Designing an antibody Fv against bacterial thioredoxin

A tryptophan on a loop, right beside a cysteine, is the landmark of our site on bacterial thioredoxin. We judge binding by assessing modelled complexes, so every structure and outcome is computed rather than measured.

Here is the target: MAVIEVTDKTFEQEMKEGLVLVDFWAPWCGPCRMQGPILDDLAGELEGSLTVAKLNVDENPEVAGRFGIMSIPTMMVFKDGEAVKTMVGVHRKDQLTDILNPYL

And here is our starting Fv: VH: QVQLVQSGAEVKKPGASVKVSCKASGYTFTSSTMHWVRQAPGQGLEWMGRIVPENGITKYAPRLQDRVTMTRDTSTSTVYMELSSLRSEDTAVYYCARPLYDGAGEEFYWGQGTTVTVSS VL: DVVMTQSPLSLPVTLGQPASISCKSSQSFPEEYDKILINWFQQRPGQSPRRLIYEASNRDSGVPDRFSGSGSGTDFTLKISRVEAEDVGVYYCMQDILGLFTFGQGTRLEIK

A model of the two together, with the target as the first chain:
């Protein structure tokens, strides 16, 4: 499954069930552009076990504010609507896999 | 090489407006933010706001929010800062500045500054 | 609103001696963010500012290794191990939260 886009309006619904990795990003963020391809690959490999989502912090200030996003990229893992992990900065696929394994 | 070239010095009367330009070159204009920072004579740096050239989204310092407008023209790689209802305390050097975002520890680039003098 | 408070505001230093500048944030931030937000700038007389330090402790390109940054939580420090004549100027800490900049008041470093 491709990386899905979430917004202030769709966020609660998309986090409600299962394991979701959310990428908080913006187009002006160079490191975010490095993170994107890694997440595309991960979304394909873990289809059925993990949903990968992205949220543009400039366009969606309510969710970004609610979770205290202060620097990007920041990724958060949600399990059945509850935030369980926060990762600040670019992460390699092996780092993400290691972090996600306890929840798979 | 990255360059940020600003428009020339301005002298204004109280109540007027000023519009300062900042032309960028040497990088992909839409891949970063552009900030405006001013400095009154003998005083510190004051952040005014920033614009995202990719989509035009702005954020302004709360103190200036009612008087500042930032725009961009992607066809000329130029950012503009307009400050209205000028007062004598708006006399300052106005800088555009481009943060570094590529993760390699590169430089934070600044324009040469534009002196704006507000006098009655 | 966050306030960044520098001390001292004026710092006379003898050539070749160390200098230390403190920056304190009015708010604490989560540990995963506290250092990543902090930058230091130098402004020499008559010049545009120049970033020295990003993410609290990383030197920018071309910055001499006599400059170092440290700190965590609310308290951050810029140190110059041996002050040189070219170090005269004003030093600013700055907190960057998603592109919202908050500068300290500045510390004027002078040779006495």
């Amino acid at each position: 499954m491709a990386v899905i886009e979430v917004t202030d309006k769709t966020f609660e619904q998309e986090m409600k069930e299962g394991l979701v990795l959310v990428d908080f990003w913006a187009p002006w963020c160079g490191p975010c552009r490095m993170q994107g391809p890694i997440l595309d690959d991960l979304a394909g490999e873990l289809e059925g076990s993990l949903t990968v989502a992205k949220l543009n912090v400039d366009e969606n200030p309510e969710v970004a504010g609610r979770f205290g996003i202060m620097s990007i990229p920041t990724m958060m893992v949600f399990k059945d609507g509850e935030a369980v992990k926060t990762m600040v900065g670019v992460h390699r696929k092996d780092q993400l896999t290691d972090i996600l394994n306890p929840y798979l | 090489q990255v360059q940020l070239v600003q428009s020339g010095a301005e002298v204004k009367k109280p109540g007027a407006s000023v519009k300062v330009s900042c032309k960028a070159s040497g990088y992909t204009f839409t891949s970063s933010t552009m900030h405006w920072v001013r400095q009154a004579p003998g005083q510190g740096l004051e952040w005014m706001g920033r614009i995202v050239p990719e989509n035009g989204i702005t954020k302004y310092a709360p103190r200036l929010q009612d008087r500042v407008t930032m725009t961009r023209d992607t066809s000329t790689s130029t950012v503009y800062m307009e400050l209205s209802s000028l007062r004598s305390e708006d006399t300052a050097v106005y800088y555009c500045a481009r943060p570094l975002y590529d993760g390699a520890g590169e430089e934070f680039y600044w324009g040469q500054g534009t002196t704006v003098t507000v006098s009655s | 609103d966050v306030v960044m408070t520098q001390s001292p505001l004026s710092l006379p230093v003898t050539l070749g001696q160390p200098a230390s500048i403190s920056c304190k944030s009015s708010q604490s931030f989560p540990e995963e963010y506290d250092k990543i937000l902090i930058n230091w700038f130098q402004q020499r007389p008559g010049q545009s500012p120049r970033r020295l330090i990003y993410e609290a402790s990383n030197r920018d390109s071309g910055v001499p290794d006599r400059f170092s940054g440290s700190g965590s939580g609310t308290d951050f420090t810029l140190k110059i191990s041996r002050v040189e004549a070219e170090d005269v100027g004003v030093y600013y800490c700055m907190q960057d939260i998603l592109g919202l900049f908050t500068f300290g008041q500045g510390t004027r470093l002078e040779i006495k």

Numbering runs sequentially along each chain. Binder residues carry VH or VL, and all others are the target's. At the start, VH surrounds Trp28 and forms a salt bridge with Asp58, while VL gathers around Met70 and reaches Val88. We compare each variant with the incumbent, the best design so far.

We begin with VH P99I and VL P30D/E32D/I36S. VL Pro30 rests on Met70, VL Glu32 on Val88, and VL Ile36 grazes Ser71 and Val88. These substitutions yield a binder predicted to grip less firmly than the incumbent. VL Ser36 gains a hydrogen bond to Ser71, but the aspartates give up packing on Met70 and Val88, which may outweigh it.

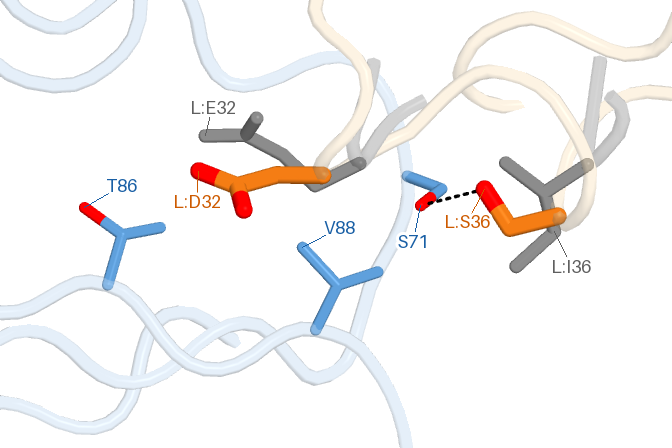
VL I36S/E32D beside Ser71, Thr86 and Val88, with old side chains gray, new ones orange and target residues blue. Here and below, any dashes link polar atoms that lie close in one sampled model; only those that persist from model to model count as bonds in the text.

Next comes VH S31D with VL I36K/G99S. VH Ser31 brushes Pro27, Trp28 and Arg33, VL Ile36 skims Val88, and VL Gly99 has no lasting contact. The model suggests that affinity rises, so this becomes the incumbent. VH Asp31 meets Arg33 with a backbone hydrogen bond, VL Lys36 lies against Val88, and VL Ser99 against Trp28. Any of these additions could be responsible.

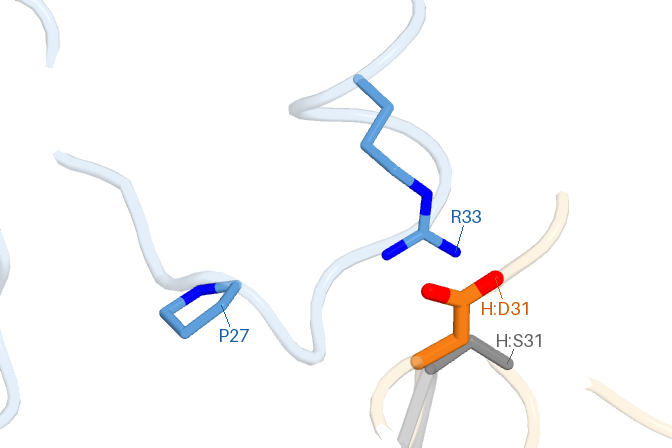
VH S31D with Pro27 and Arg33.

Now take VH T33W/Y101L with VL I97L. Both old VH residues touch Trp28, and VL Ile97 touches Met70. Predicted binding is far worse than the incumbent's. No reliable pose emerges, so crowding by the new tryptophan is only a guess.

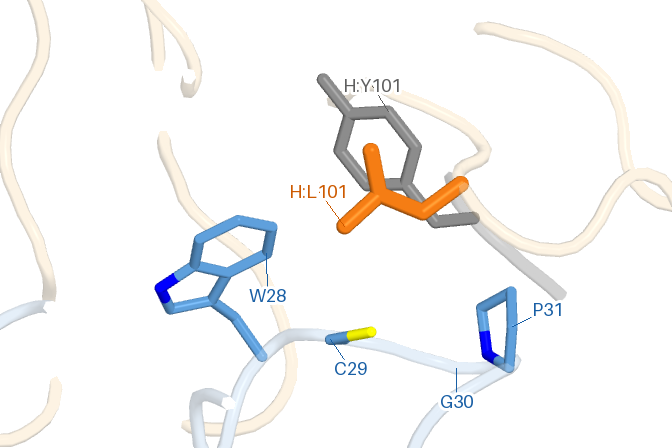
VH Y101L with Trp28, Cys29, Gly30 and Pro31.

VH T30I/Y101H with VL F29D replaces residues that respectively graze Pro27, lean on Trp28 and lean on Met70. Our calculations leave binding about unchanged, and the incumbent stays. VH His101 moves to Pro31, VL Asp29 still meets Met70, and VH Asp31 loses its hydrogen bond to Arg33, which suggests that bond is dispensable.

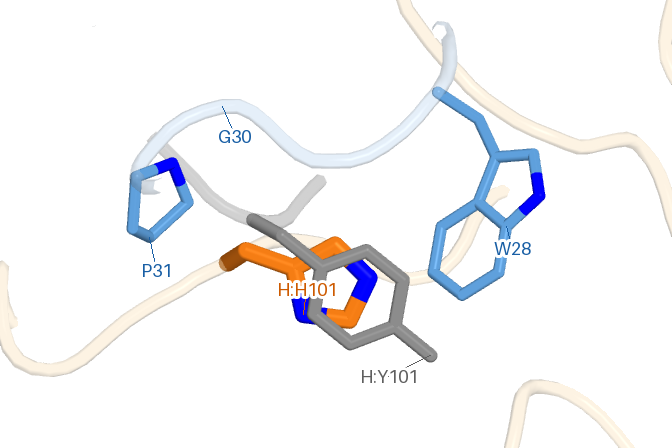
VH Y101H with Trp28, Gly30 and Pro31.

Consider VH I57K/D102T/G103D. VH Ile57 sits against Asp58 and Glu59, VH Asp102 skims Gly30 and Pro31, and VH Gly103 has no regular partner. If tested, this variant is expected to come out ahead, and we carry it forward. VH Lys57 only brushes Glu59, the other two make no lasting contact, and VH Tyr101 shifts from Trp28 to Gly30 and Pro31. A positive charge near two acids might help, but the contacts don't clearly explain the gain.

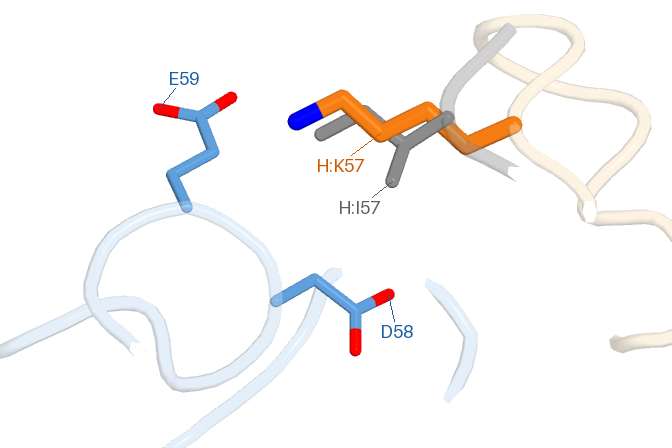
VH I57K with Asp58 and Glu59.

VH P99V/A104D/E106T with VL D34A changes four residues that have no stable contact with the target. In the model this looks like a better binder, and it becomes the incumbent. The new residues make no stable contact either. Elsewhere, though, VH Tyr101 regains Trp28 and forms a backbone-to-backbone hydrogen bond with Gly30, and VH Lys59 bonds to the Asp58 backbone, while VH Asp31 lets go of Arg33. The effect is probably indirect, perhaps through the shape of CDR-H3.

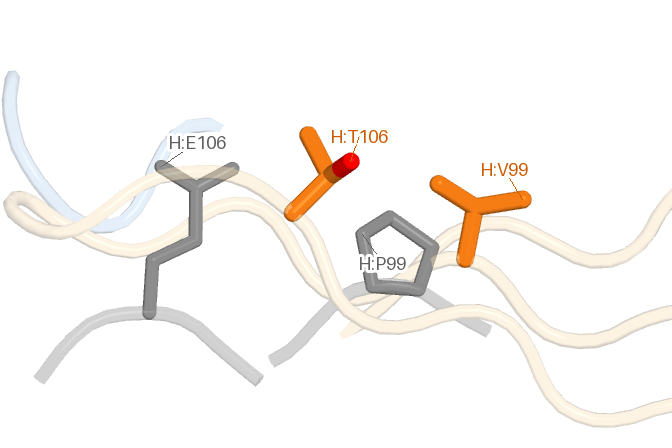
VH P99V/E106T, with no target residue near enough to draw.

In VH K57I/T102Y/D103G, the outgoing lysine by now has a salt bridge with Glu59, the threonine grazes Pro31, and the aspartate rests on Met34. The resulting binder is predicted to grip about as firmly, so we keep the incumbent. VH Ile57 packs against Asp58 and Glu59, and VH Glu54 against Pro27. That packing may offset the lost salt bridge and Met34 contact.

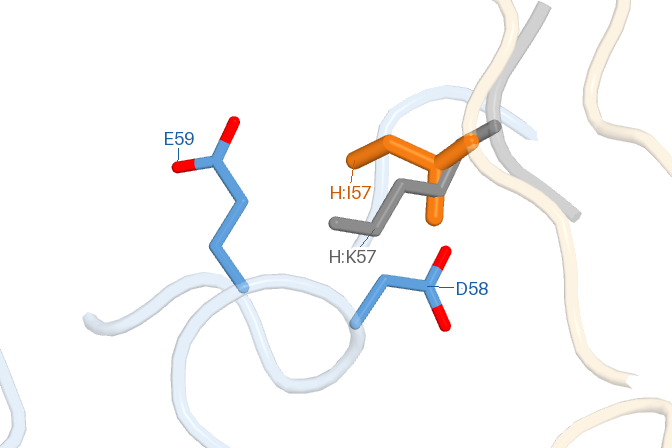
VH K57I with Asp58 and Glu59.

We turn to VH Y101L/T102D with VL L37T. VH Tyr101 holds Trp28 and Gly30, VH Thr102 skims Pro31, and VL Leu37 presses on Met70. The model suggests lower affinity than before. VH Leu101 keeps both contacts and adds Cys29 and Pro31, whereas VL Thr37 scarcely reaches Met70. Thinner cover over the methionine is a plausible cause, though losing the aromatic ring may also matter.

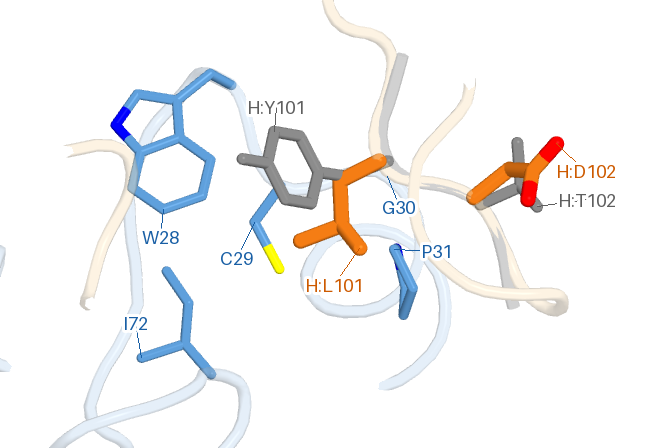
VH Y101L/T102D with Trp28, Cys29, Gly30, Pro31 and Ile72.

Next is VH R50E with VL Y33E/I97M/S99L. VH Arg50 pairs with Asp58. VL Tyr33 lies across Ile69, Met70, Ser71 and Val88 and hydrogen-bonds to Thr74, while VL Ile97 meets Met70 and VL Ser99 meets Trp28. Computed binding is far worse than the incumbent's. The pose shifts, the salt bridges to Asp58 and Glu59 vanish, and VL Glu33 holds only Val88, though VH Glu54 finds Arg33. Reversing a charge beside an acidic loop probably hurts, as may removing the ring.

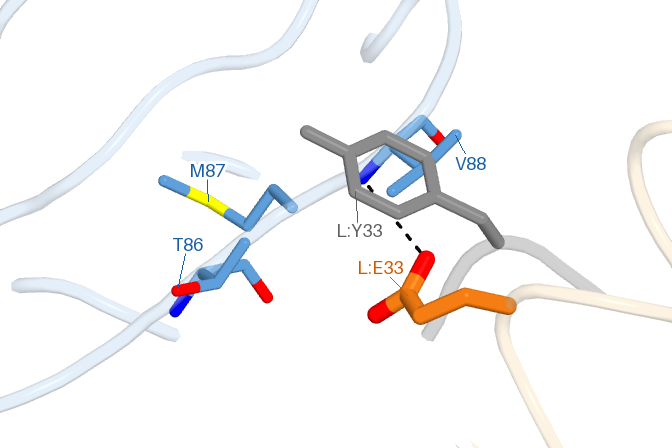
VL Y33E with Thr86, Met87 and Val88, the old binder laid onto the new pose.

Now take VH E54D with VL E32P/S99F, where the old residues respectively brush Pro27, rest on Val88 and rest on Trp28. Our calculations predict weaker binding. Both VL positions keep their partners, but VH Asp54 loses touch and VH Val52 comes off Trp28, even as VH Tyr101 gains contacts. The bulky phenylalanine may disturb the fit around Trp28.

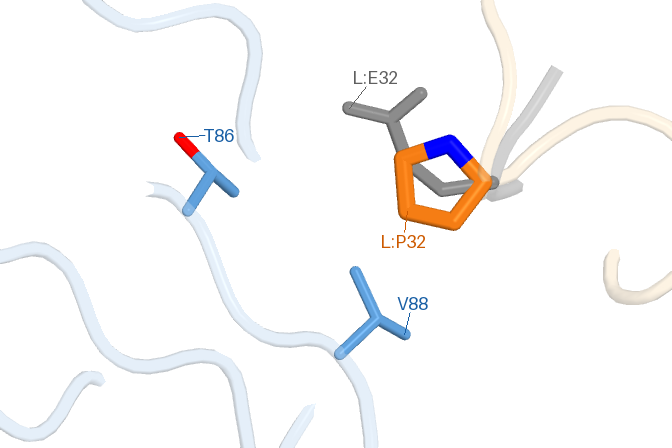
VL E32P with Thr86 and Val88.

VH V52R with VL L98F/S99W changes two neighbours of Trp28, along with VL Leu98, which nestles among Val57, Ile69, Met70, Ser71 and Ile72 and pairs its backbone with that of Met70. If tested, this variant is expected to fall far behind the incumbent. The model settles on no trustworthy pose, but three larger side chains may simply not fit.

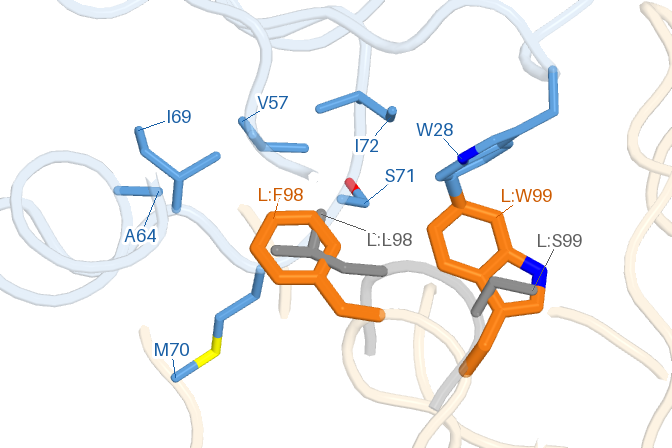
VL L98F/S99W with Trp28, Val57, Ala64 and Ile69 through Ile72.

VL Y33W/I97W/L98T replaces three residues that all touch Met70. In the model it looks like a far worse binder. VL Trp97 gains a bond to the Ile69 backbone, but VL Trp33 lacks the Thr74 bond. VL Thr98 keeps its backbone pairing while losing Val57, Ile69 and Ile72, and VL Pro30 and VL Glu32 lose their packing. Touching Met70 seems insufficient without filling the surface around it.

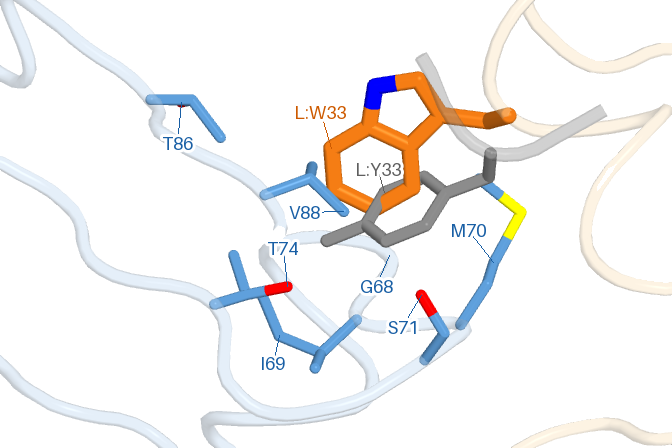
VL Y33W with Gly68 through Ser71, Thr74, Thr86 and Val88.

Consider VH T33V/T58A with VL Y33T/S99G. VH Thr33 and VL Ser99 touch Trp28, VL Tyr33 spans from Met70 to Val88, and VH Thr58 has no regular partner. This yields a binder predicted to grip less firmly. VH Val33 keeps Trp28, but VL Gly99 hardly reaches it, VL Thr33 retains only Met70, and VL Pro30 and VL Glu32 again lose their packing. The tyrosine may help seat its whole loop.

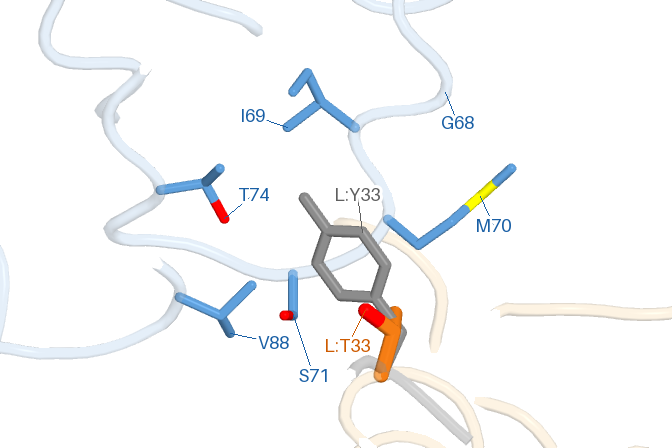
VL Y33T with Gly68 through Ser71, Thr74 and Val88.

VH R50Y/T102M with VL Y33S replaces the arginine paired with Asp58, the threonine skimming Pro31 and the tyrosine bonded to Thr74. The model suggests far lower affinity. VH Tyr50 hydrogen-bonds to Trp28 and Asp58, VL Ser33 merely grazes Met70, and CDR-H3 loses its Gly30 bond and Met34 contact. A neutral hydrogen bond may be a poor substitute for the salt bridge, and serine is probably too small to cover its patch.

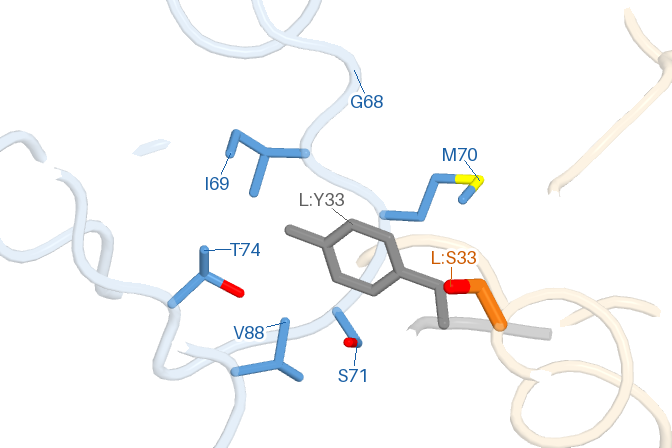
VL Y33S with Gly68 through Ser71, Thr74 and Val88.

In VH R50S/K59S with VL I97Y, the outgoing arginine and lysine hold the side chain and backbone of Asp58, and the isoleucine touches Met70. Predicted binding is far worse than the incumbent's. VL Tyr97 still meets Met70, but neither serine engages the target, so releasing Asp58 is a likely cause.

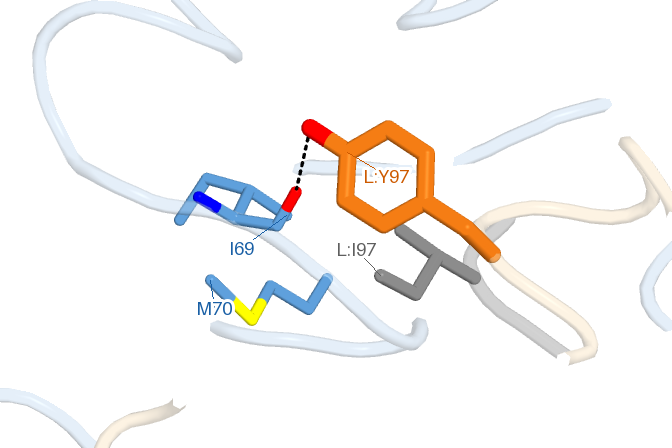
VL I97Y with Ile69 and Met70.

Our best design therefore carries VH S31D/I57K/P99V/D102T/G103D/A104D/E106T and VL D34A/I36K/G99S. Its modelled interface is confident, and it is predicted to bind far better than the start.

Here is its sequence: VH: QVQLVQSGAEVKKPGASVKVSCKASGYTFTDSTMHWVRQAPGQGLEWMGRIVPENGKTKYAPRLQDRVTMTRDTSTSTVYMELSSLRSEDTAVYYCARVLYTDDGTEFYWGQGTTVTVSS VL: DVVMTQSPLSLPVTLGQPASISCKSSQSFPEEYAKKLINWFQQRPGQSPRRLIYEASNRDSGVPDRFSGSGSGTDFTLKISRVEAEDVGVYYCMQDILSLFTFGQGTRLEIK

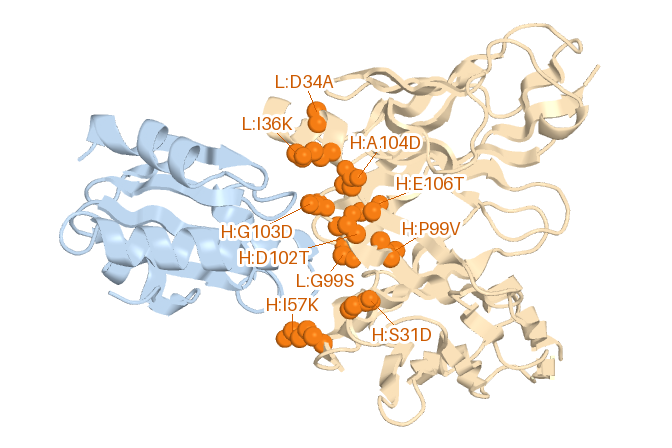
The final complex, target pale blue and binder pale orange, with side chains changed from the start as orange spheres.

So what does this target want? Substitutions always came in groups, so our reading of single positions is an inference. Around Met70, the predictions favor close hydrophobic cover from VL Pro30, VL Leu37, VL Ile97 and VL Leu98, with VL Tyr33 supplying both a ring and a hydrogen bond to Thr74. At Asp58 they favor long, positive side chains, VH Arg50 supported by VH Lys59, while VH position 57 accepts lysine or isoleucine. Around Trp28 they favor compact residues, VH Thr33, VH Val52 and VL Ser99, with VH Tyr101 alongside and bonded to Gly30. Loop positions outside the contact surface are also worth varying. The predictions argue against crowding Trp28, removing the positive charge facing Asp58, and replacing VL Tyr33 or VL Leu98 with either larger or smaller side chains.